An aspartate one residue from the end of the target chain offers a negative charge in a loop beside a surface of strands. The target is a cupin 2 conserved barrel domain-containing protein from Candidatus Pacearchaeota, and the binder is an 89-residue minibinder. All structures and changes in binding described here are computed, not measured.

Target sequence: MEKIYSKTNPKILLHVLNKKEDITSQRNSLSPEDEFLQVACLSADEGKTIFPHKHLECRKIVSMNQESWIVIEGIIKVTLYDLDDMVLKEEILKQGDCLITFRGAHSFVSLEEGTKIYEYKTGPYEGKEKDYVSIDS

Starting binder: GDAAAESSLPEILAFQERFMREKFDGFVANNEEHVDRFKHPRGRQILVRQAASLFEHLAGKEGLVPSPAAVERFERAFDRQLRAFLAAR

A model of the two together, with the target as the first chain:
């Protein structure tokens, strides 16, 4: 897991990168507990069982749209930005690799035909105009 | 330095020509929803940089190692063709 902090406000965590090879048998949280998008990873050996369970209904307040990309197949190059819209990092993500963005802009380009990703984000979804703004104008 | 690790200019220019012939139209078509952004310099520059990332990746798959100068040359060529494409619309 690689944590990418703001240069303009060093206490603010912006992005997390977690490569497939970083996934171990221990359950690892990739998100600070107080962030709105919670992502964790683990590896399960043969026969490991997660028993049936049901989560409690609860009311939560979400005040930031946050997003994660998981590469299922193919290759992308992500661009990660600081709060001032300056580029902080570019990174190659392959099958099984994960990006989480808590704050700051992000983008990617597909480097291969047929690249497939899952995109997870905080909800509920209220349309593009309420979800994000572009930083290229 | 490491001149033997970087591909020769003729090899890179031949690959660049193939890329522009075979990949340009598809690249633009795959980003057609962003055509209004290409009309602005910053949006166009971002797209050109993304095309350069693809160029480097595909060159690497063919065993080619473009120098930084070769990537900049590609970016200028891609920008020129993209501007011509936009002007024809």
């Amino acid at each position: 897991m690689e944590k990418i902090y703001s240069k303009t406000n060093p206490k603010i965590l912006l992005h997390v990168l977690n490569k497939k090879e970083d996934i171990t048998s221990q359950r690892n949280s990739l998100s600070p507990e107080d962030e709105f998008l919670q992502v964790a990873c683990l590896s399960a050996d043969e026969g490991k069982t997660i028993f049936p369970h049901k989560h409690l209904e609860c009311r939560k307040i979400v005040s930031m749209n946050q997003e994660s990309w998981i590469v299922i197949e193919g290759i992308i190059k992500v661009t990660l930005y600081d709060l001032d819209d300056m580029v902080l990092k570019e990174e190659i993500l392959k099958q099984g690799d994960c990006l989480i963005t808590f704050r700051g802009a992000h983008s990617f380009v597909s480097l291969e035909e047929g690249t497939k990703i899952y995109e997870y984000k905080t909800g509920p979804y209220e349309g593009k105009e309420k979800d994000y703004v572009s930083i290229d104008s | 330095g490491d001149a033997a690790a970087e591909s020769s200019l003729p090899e890179i220019l031949a690959f660049q020509e193939r890329f522009m012939r075979e990949k340009f139209d598809g690249f633009v078509a795959n980003n057609e929803e962003h055509v209004d952004r290409f009309k602005h310099p910053r949006g166009r520059q971002i797209l050109v940089r993304q095309a350069a990332s693809l160029f480097e990746h595909l060159a690497g798959k063919e065993g080619l190692v473009p120098s930084p100068a070769a990537v900049e040359r590609f970016e200028r060529a891609f920008d020129r063709q993209l501007r011509a494409f936009l002007a024809a619309r």

That aspartate is the target's D136. At the start, binder R37 forms a salt bridge with it, while R42 and I46 lie against it. Farther along the binder's third helix, R49, Q50 and S53 meet target E90, V109 and K77, respectively, and L54 and H57 rest on L111. All mutations are in the binder.

## Design 1

With R42L, L54A and H57Y, the design is likely a far poorer binder than the starting one. It has no reliable pose, so its new contacts are unknown. Leucine cannot supply R42's hydrogen bond to the backbone of target I135, and alanine offers target L111 less surface, either of which may contribute.

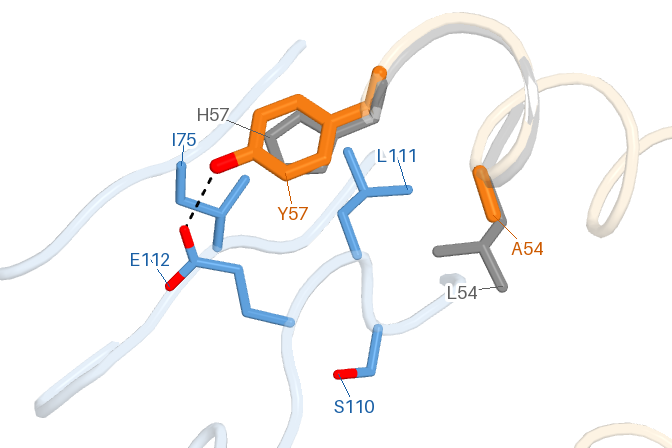
H57Y and L54A near target I75, L111 and E112, with old side chains gray, new ones orange and target residues blue. In every panel, a dashed line is a polar contact in that particular model; the discussion ignores those that don't recur across predictions.

## Design 2

G43K, Q50I and L58W seem, in the model, to hurt binding. No dependable pose emerges. G43 sits at the edge of target D136 and Q50 against V109, so a long lysine or a branched isoleucine may fit poorly. L58 had no lasting contact to lose.

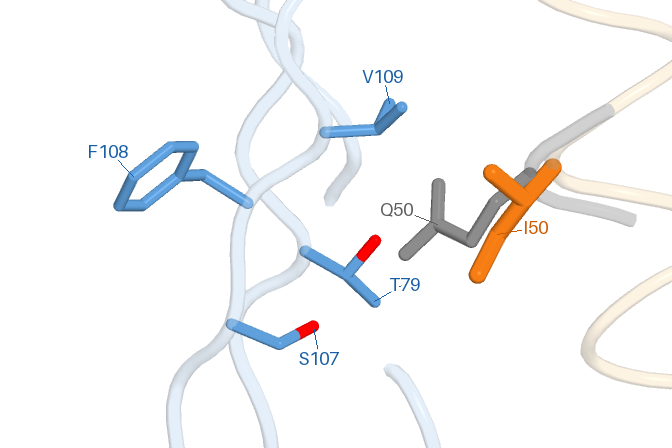
Q50I beside target S107, F108 and V109.

## Design 3

Judged against the running best, K23R, R37D and L58Q confer improved predicted binding, and all are carried forward. Q58's amide hydrogen-bonds to the backbone of target L111, which a leucine side chain cannot do. R23 makes no steady contact. D37, in the second helix, keeps the hydrogen bond to target S134 but trades the D136 salt bridge for a like-charge pairing, hardly an obvious advantage.

Elsewhere, Q50 gains a bond to the target's F108 backbone, R42 gains contact with D85 but loses its I135 bond, and I46 leaves D136. The credit cannot be divided.

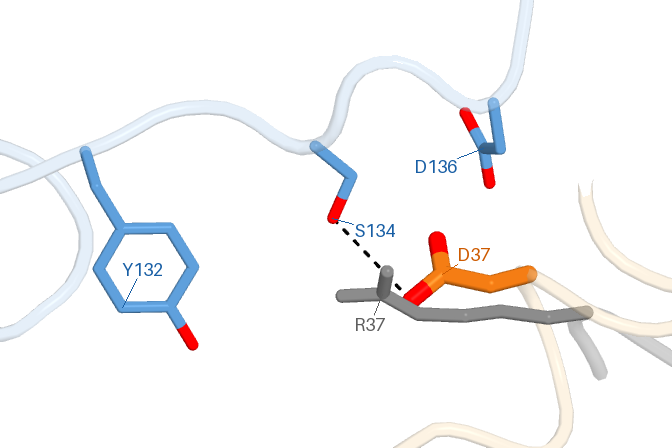
R37D with target Y132, S134 and D136.

## Design 4

Predicted affinity after H34I, D37P and R42Q is greatly reduced, and the pose is uncertain. H34 only grazed target Y132. Proline, however, cannot reproduce D37's side-chain bond to S134 and may disturb the helix, while glutamine removes the positive charge beside target D85 and D136.

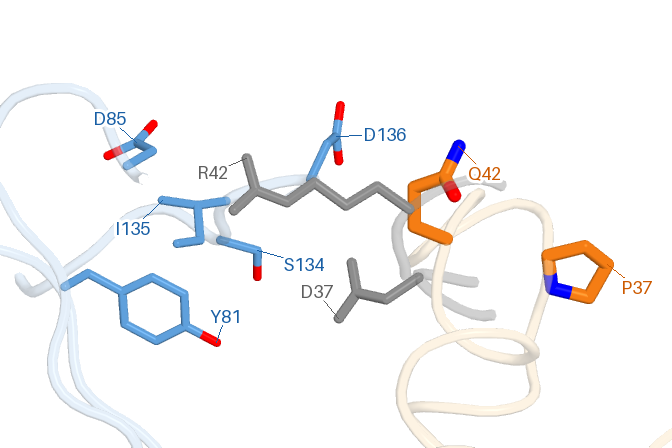
R42Q and D37P near target D85, S134 and D136.

## Design 5

E33D, S53D and L54Q likely make a poorer binder than the running best. D53 turns a hydrogen bond with target K77 into a salt bridge, but also brings its charge close to E90. Polar Q54 only brushes L111, where leucine sat snugly, and D33 stays marginal to K128. The new ion pair apparently fails to cover these costs.

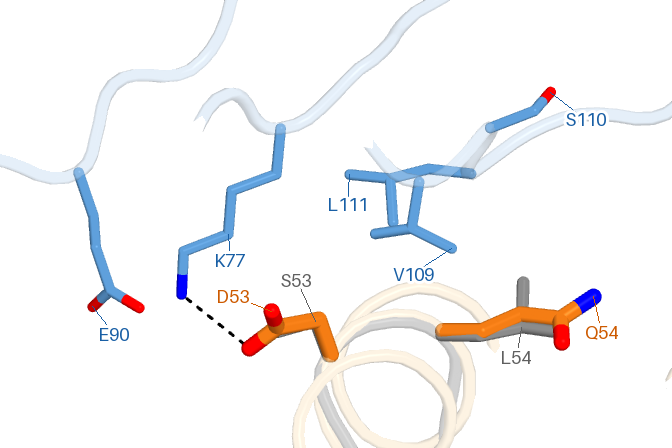
S53D and L54Q among target K77, E90 and L111.

## Design 6

F27R, R42E and K61I are predicted to hurt binding badly, leaving no trustworthy pose. F27 was peripheral to target V109, but the other mutations both remove favorable charges. E42 would put an acid beside target D85 and D136, and I61 cannot keep lysine's salt bridge with E112.

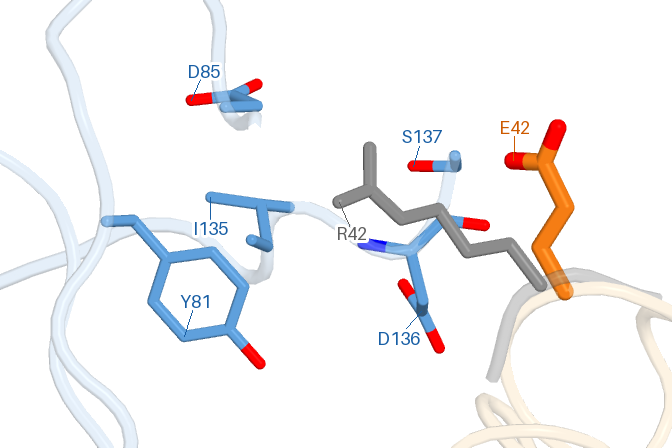
R42E near target D85, I135 and D136.

## Design 7

Against the running best, H40R and L54V confer improved computed binding, and both are kept. In the loop before the third helix, H40 scarcely reached target D136, whereas the longer arginine bonds to its backbone and lies against S137. V54 preserves the hydrophobic contact with L111.

Binder I46 and H57 gain contacts with I135 and I75, respectively. D37 draws away from D136, and Q50 loses its F108 bond. Arginine's reach is a plausible cause of the gain, though valine may share it.

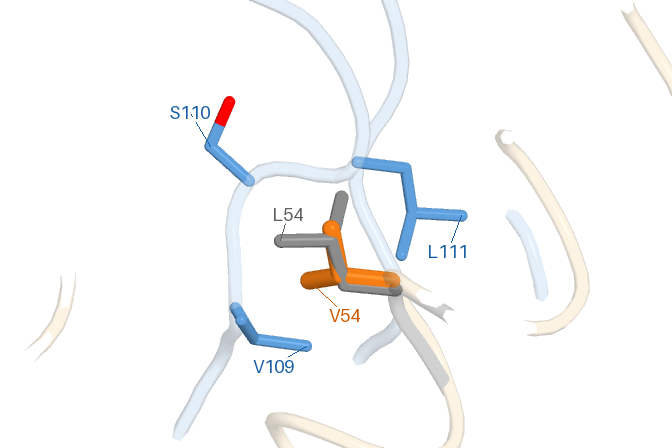
L54V beside target V109, S110 and L111.

## Design 8

Expected affinity after S8H, H34Y and S67A is about unchanged, and the running best stands. None of the new loop residues holds a target contact. R40 gains a salt bridge with target D136, perhaps offset as D37 loses its S134 bond and returns toward D136. Contacts with target S137 and I135 also lapse.

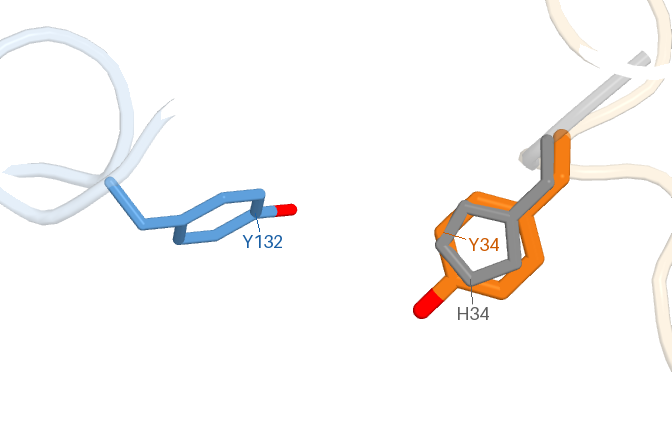
H34Y with target Y132.

## Design 9

E11D, Q50N and H57Y give a binder likely on par with the running best, and are not retained. N50 still meets target V109. Y57, like histidine, offers a ring to I75, L111 and E112 and a hydrogen bond to E112. D11 makes no lasting contact. These conservative exchanges appear to preserve the local chemistry.

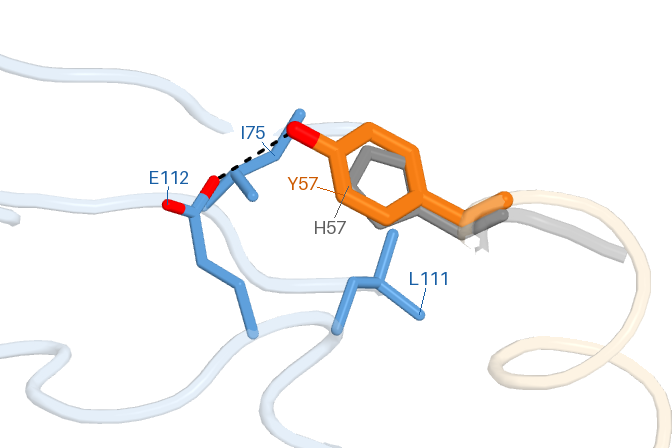
H57Y against target I75, L111 and E112.

## Design 10

R42E, Q50E and V54H seem, by prediction, to hurt binding severely. The binder cannot be placed with confidence. Charge reversal beside target D85 and D136 is again a suspect, but so are an acid against V109 and a polar ring against L111, both nonpolar partners.

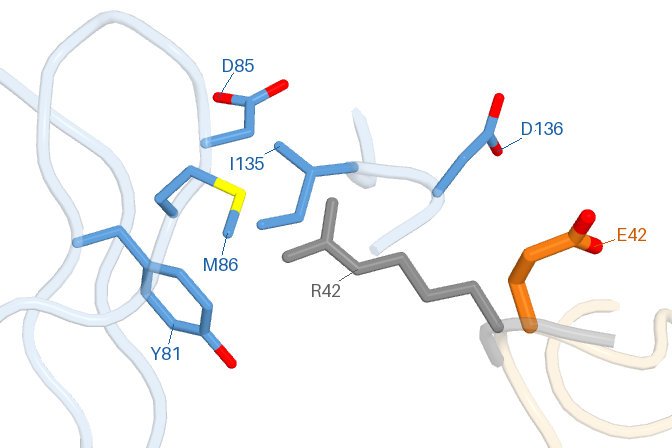
R42E near target D85, M86 and D136.

## Design 11

Compared with the running best, H34Y, V35I and L47F confer improved predicted binding and are carried forward. None touches the target steadily, so direct contacts do not explain the gain; the larger side chains may support the binder's own fold. R40 forms a salt bridge with target D136 and leaves S137, while I46 leaves I135. D37 again approaches D136 but, unlike in design 8, keeps its S134 bond.

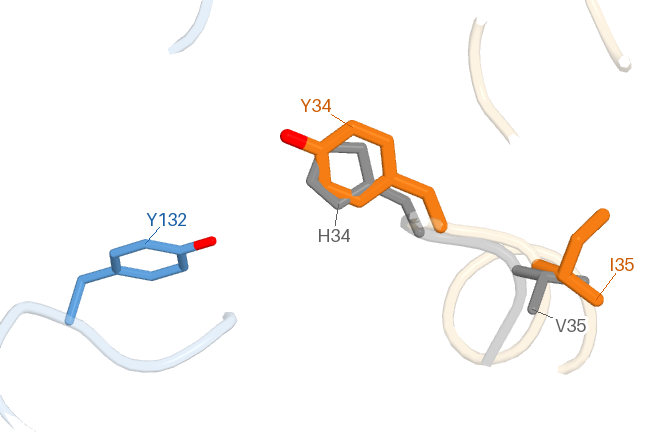
H34Y and V35I, with target Y132.

## Design 12

Modelled affinity after R40T, G43H and V54M is sharply reduced. H43 gains a hydrogen bond to target D136, but the short, neutral T40 loses the salt bridge there, and D37 lets go of S134. M54 lies against V109 instead of L111. The added bond seems a poor exchange for these established contacts.

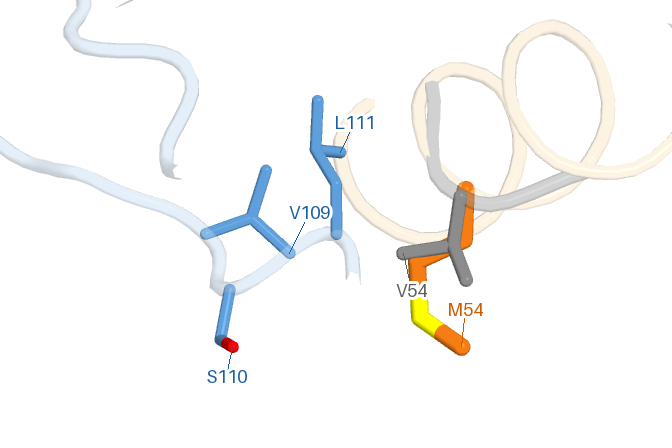
V54M beside target V109, S110 and L111.

## Design 13

With D37R, G43L and H57Y, the design is likely a poorer binder than the running best. R37 bonds to target S134, but sits near the positive K128 and does not recover its D136 salt bridge. L43 merely skims I135 and D136, and R42 loses contact with D136. Y57 keeps histidine's contacts, so the trouble probably lies at 37 or 43.

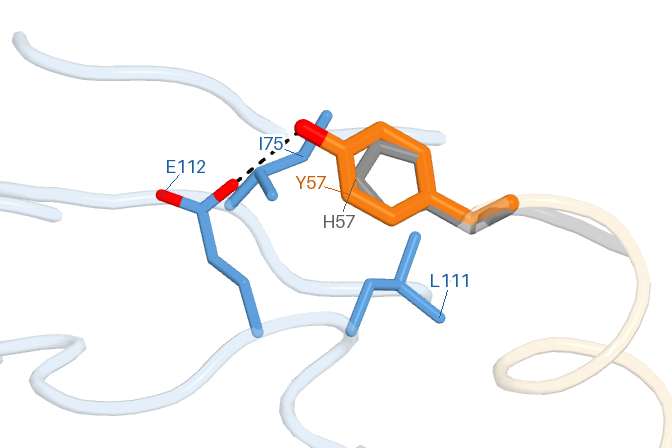
H57Y with target I75, L111 and E112.

## Design 14

G43F and Q50R are predicted to hurt binding greatly. F43 lies against target I135 and D136, and R50 adds hydrogen bonds to Y81 and S107 while still meeting V109. Yet the pose shifts, breaking binder E33's salt bridge with K128 and D37's bond to S134. The larger side chains may gain their contacts by displacing the binder.

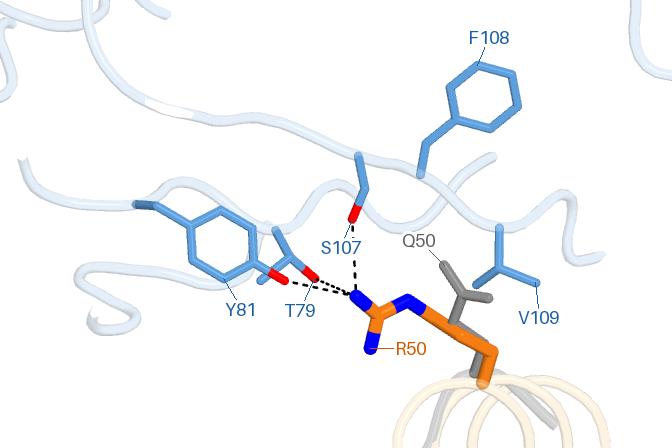
Q50R near target Y81, S107 and V109.

## Design 15

Judged against the running best, E33D, R42K and I46V confer much diminished predicted binding. K42 keeps its charge and touches target D136, but loses the D85 and I135 backbone bonds that arginine had in the running best. The shorter D33 loses the K128 salt bridge, and V46 loses a faint contact with Y81. Reach and hydrogen-bond geometry appear to matter beyond charge.

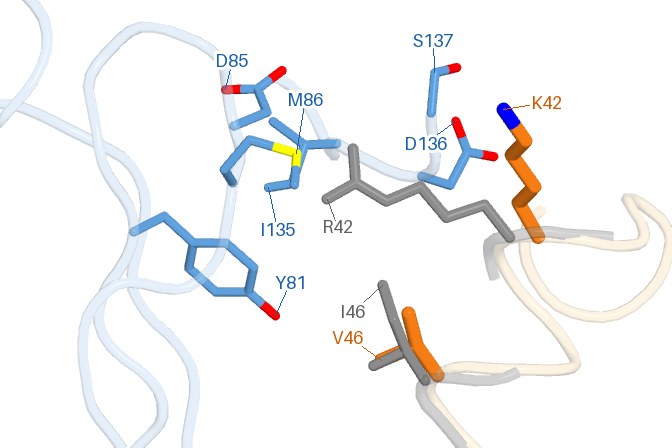
R42K and I46V near target Y81, D85, I135 and D136.

## Design 16

Computed affinity after R40E, R42A and V54L is greatly reduced. E40 abandons target D136, A42 cannot make arginine's backbone bonds, and D37 loses S134. L54 still rests on L111, as it did at the start, which points to the missing arginines as the likelier cause.

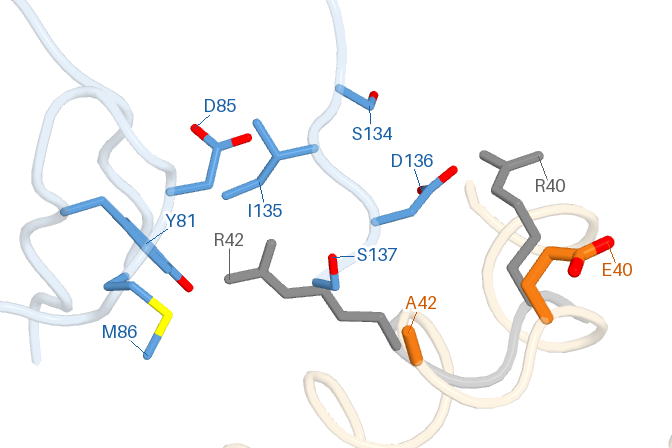
R42A and R40E near target D85, I135 and D136.

## Design 17

R42I, I46L and Q50M likely make a far poorer binder than the running best. I42 touches target D136 but has no side-chain donor for the D85 and I135 backbones. L46 stays peripheral, M50 keeps contact with V109, and the links to K128 and S134 disappear. Nonpolar contact seems unable to replace this polar network.

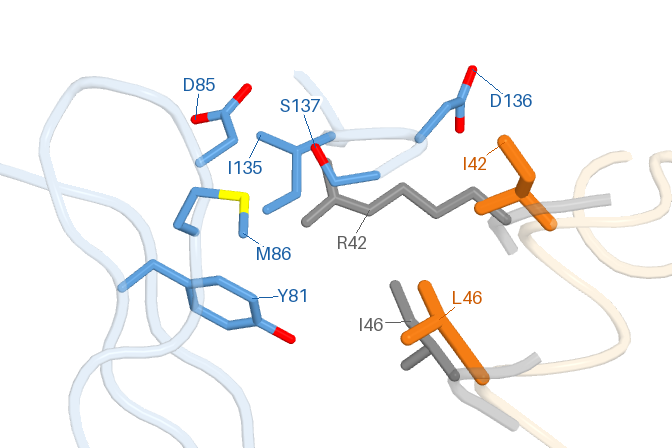
R42I and I46L near target Y81, D85, I135 and D136.

## Design 18

D37R, Q50H and Q58L seem, in the model, to hurt binding heavily. R37 restores its salt bridge with target D136 and keeps the S134 bond, while H50 still meets V109. However, L58 forfeits the L111 backbone bond, and binder E33 loses K128. These losses may outweigh the recovered ion pair.

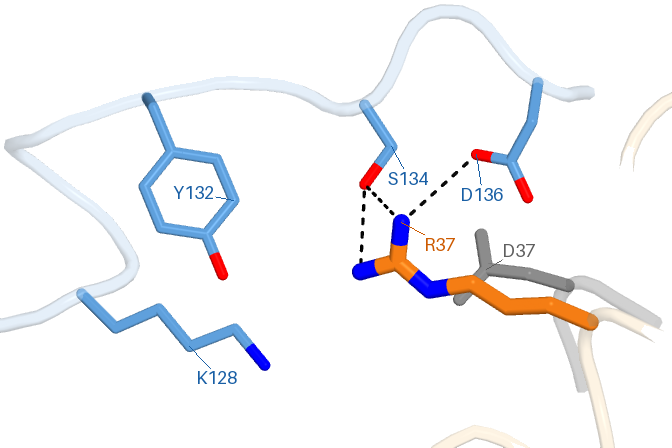
D37R among target K128, S134 and D136.

## What the target favors

The overall best is design 11, predicted to bind far better than the start, with a confidently modelled interface. It carries K23R, H34Y, V35I, R37D, H40R, L47F, L54V and L58Q.

Final binder: GDAAAESSLPEILAFQERFMRERFDGFVANNEEYIDDFKRPRGRQIFVRQAASVFEHQAGKEGLVPSPAAVERFERAFDRQLRAFLAAR

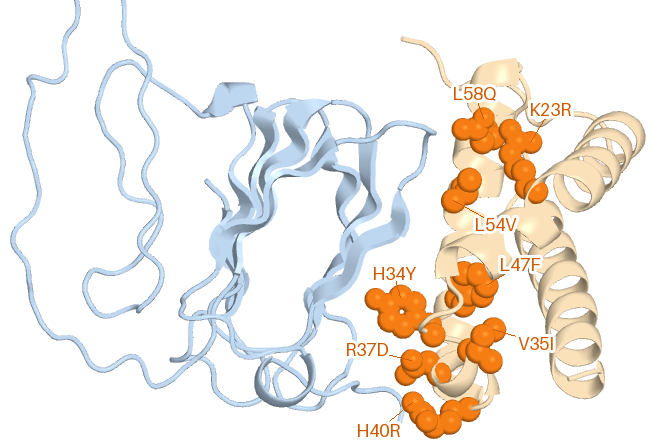
The final complex, with the target pale blue, the binder pale orange and side chains that differ from the start as orange spheres.

Because mutations always come in groups, each position's preference is an inference. Around the target's acidic tail, the predictions favor binder arginines: R40 to pair with D136, and R42 to bond to the D85 and I135 backbones. Every design replacing R42 fares far worse, even with lysine. Nearby, they favor D37 bonding to target S134, despite its charge, and E33 reaching K128.

Along the third helix, they favor an amide at 50 against target V109, small polar S53 at K77, and an aliphatic residue such as V54 against L111. Histidine or tyrosine suits 57, beside I75, L111 and E112, and Q58 supplies a bond to the L111 backbone. Binder R49 and K61 complement target E90 and E112.

The predictions argue against bulk at 43, acids at 40 or 42, polar residues at 54, and new contacts gained at the expense of the existing network.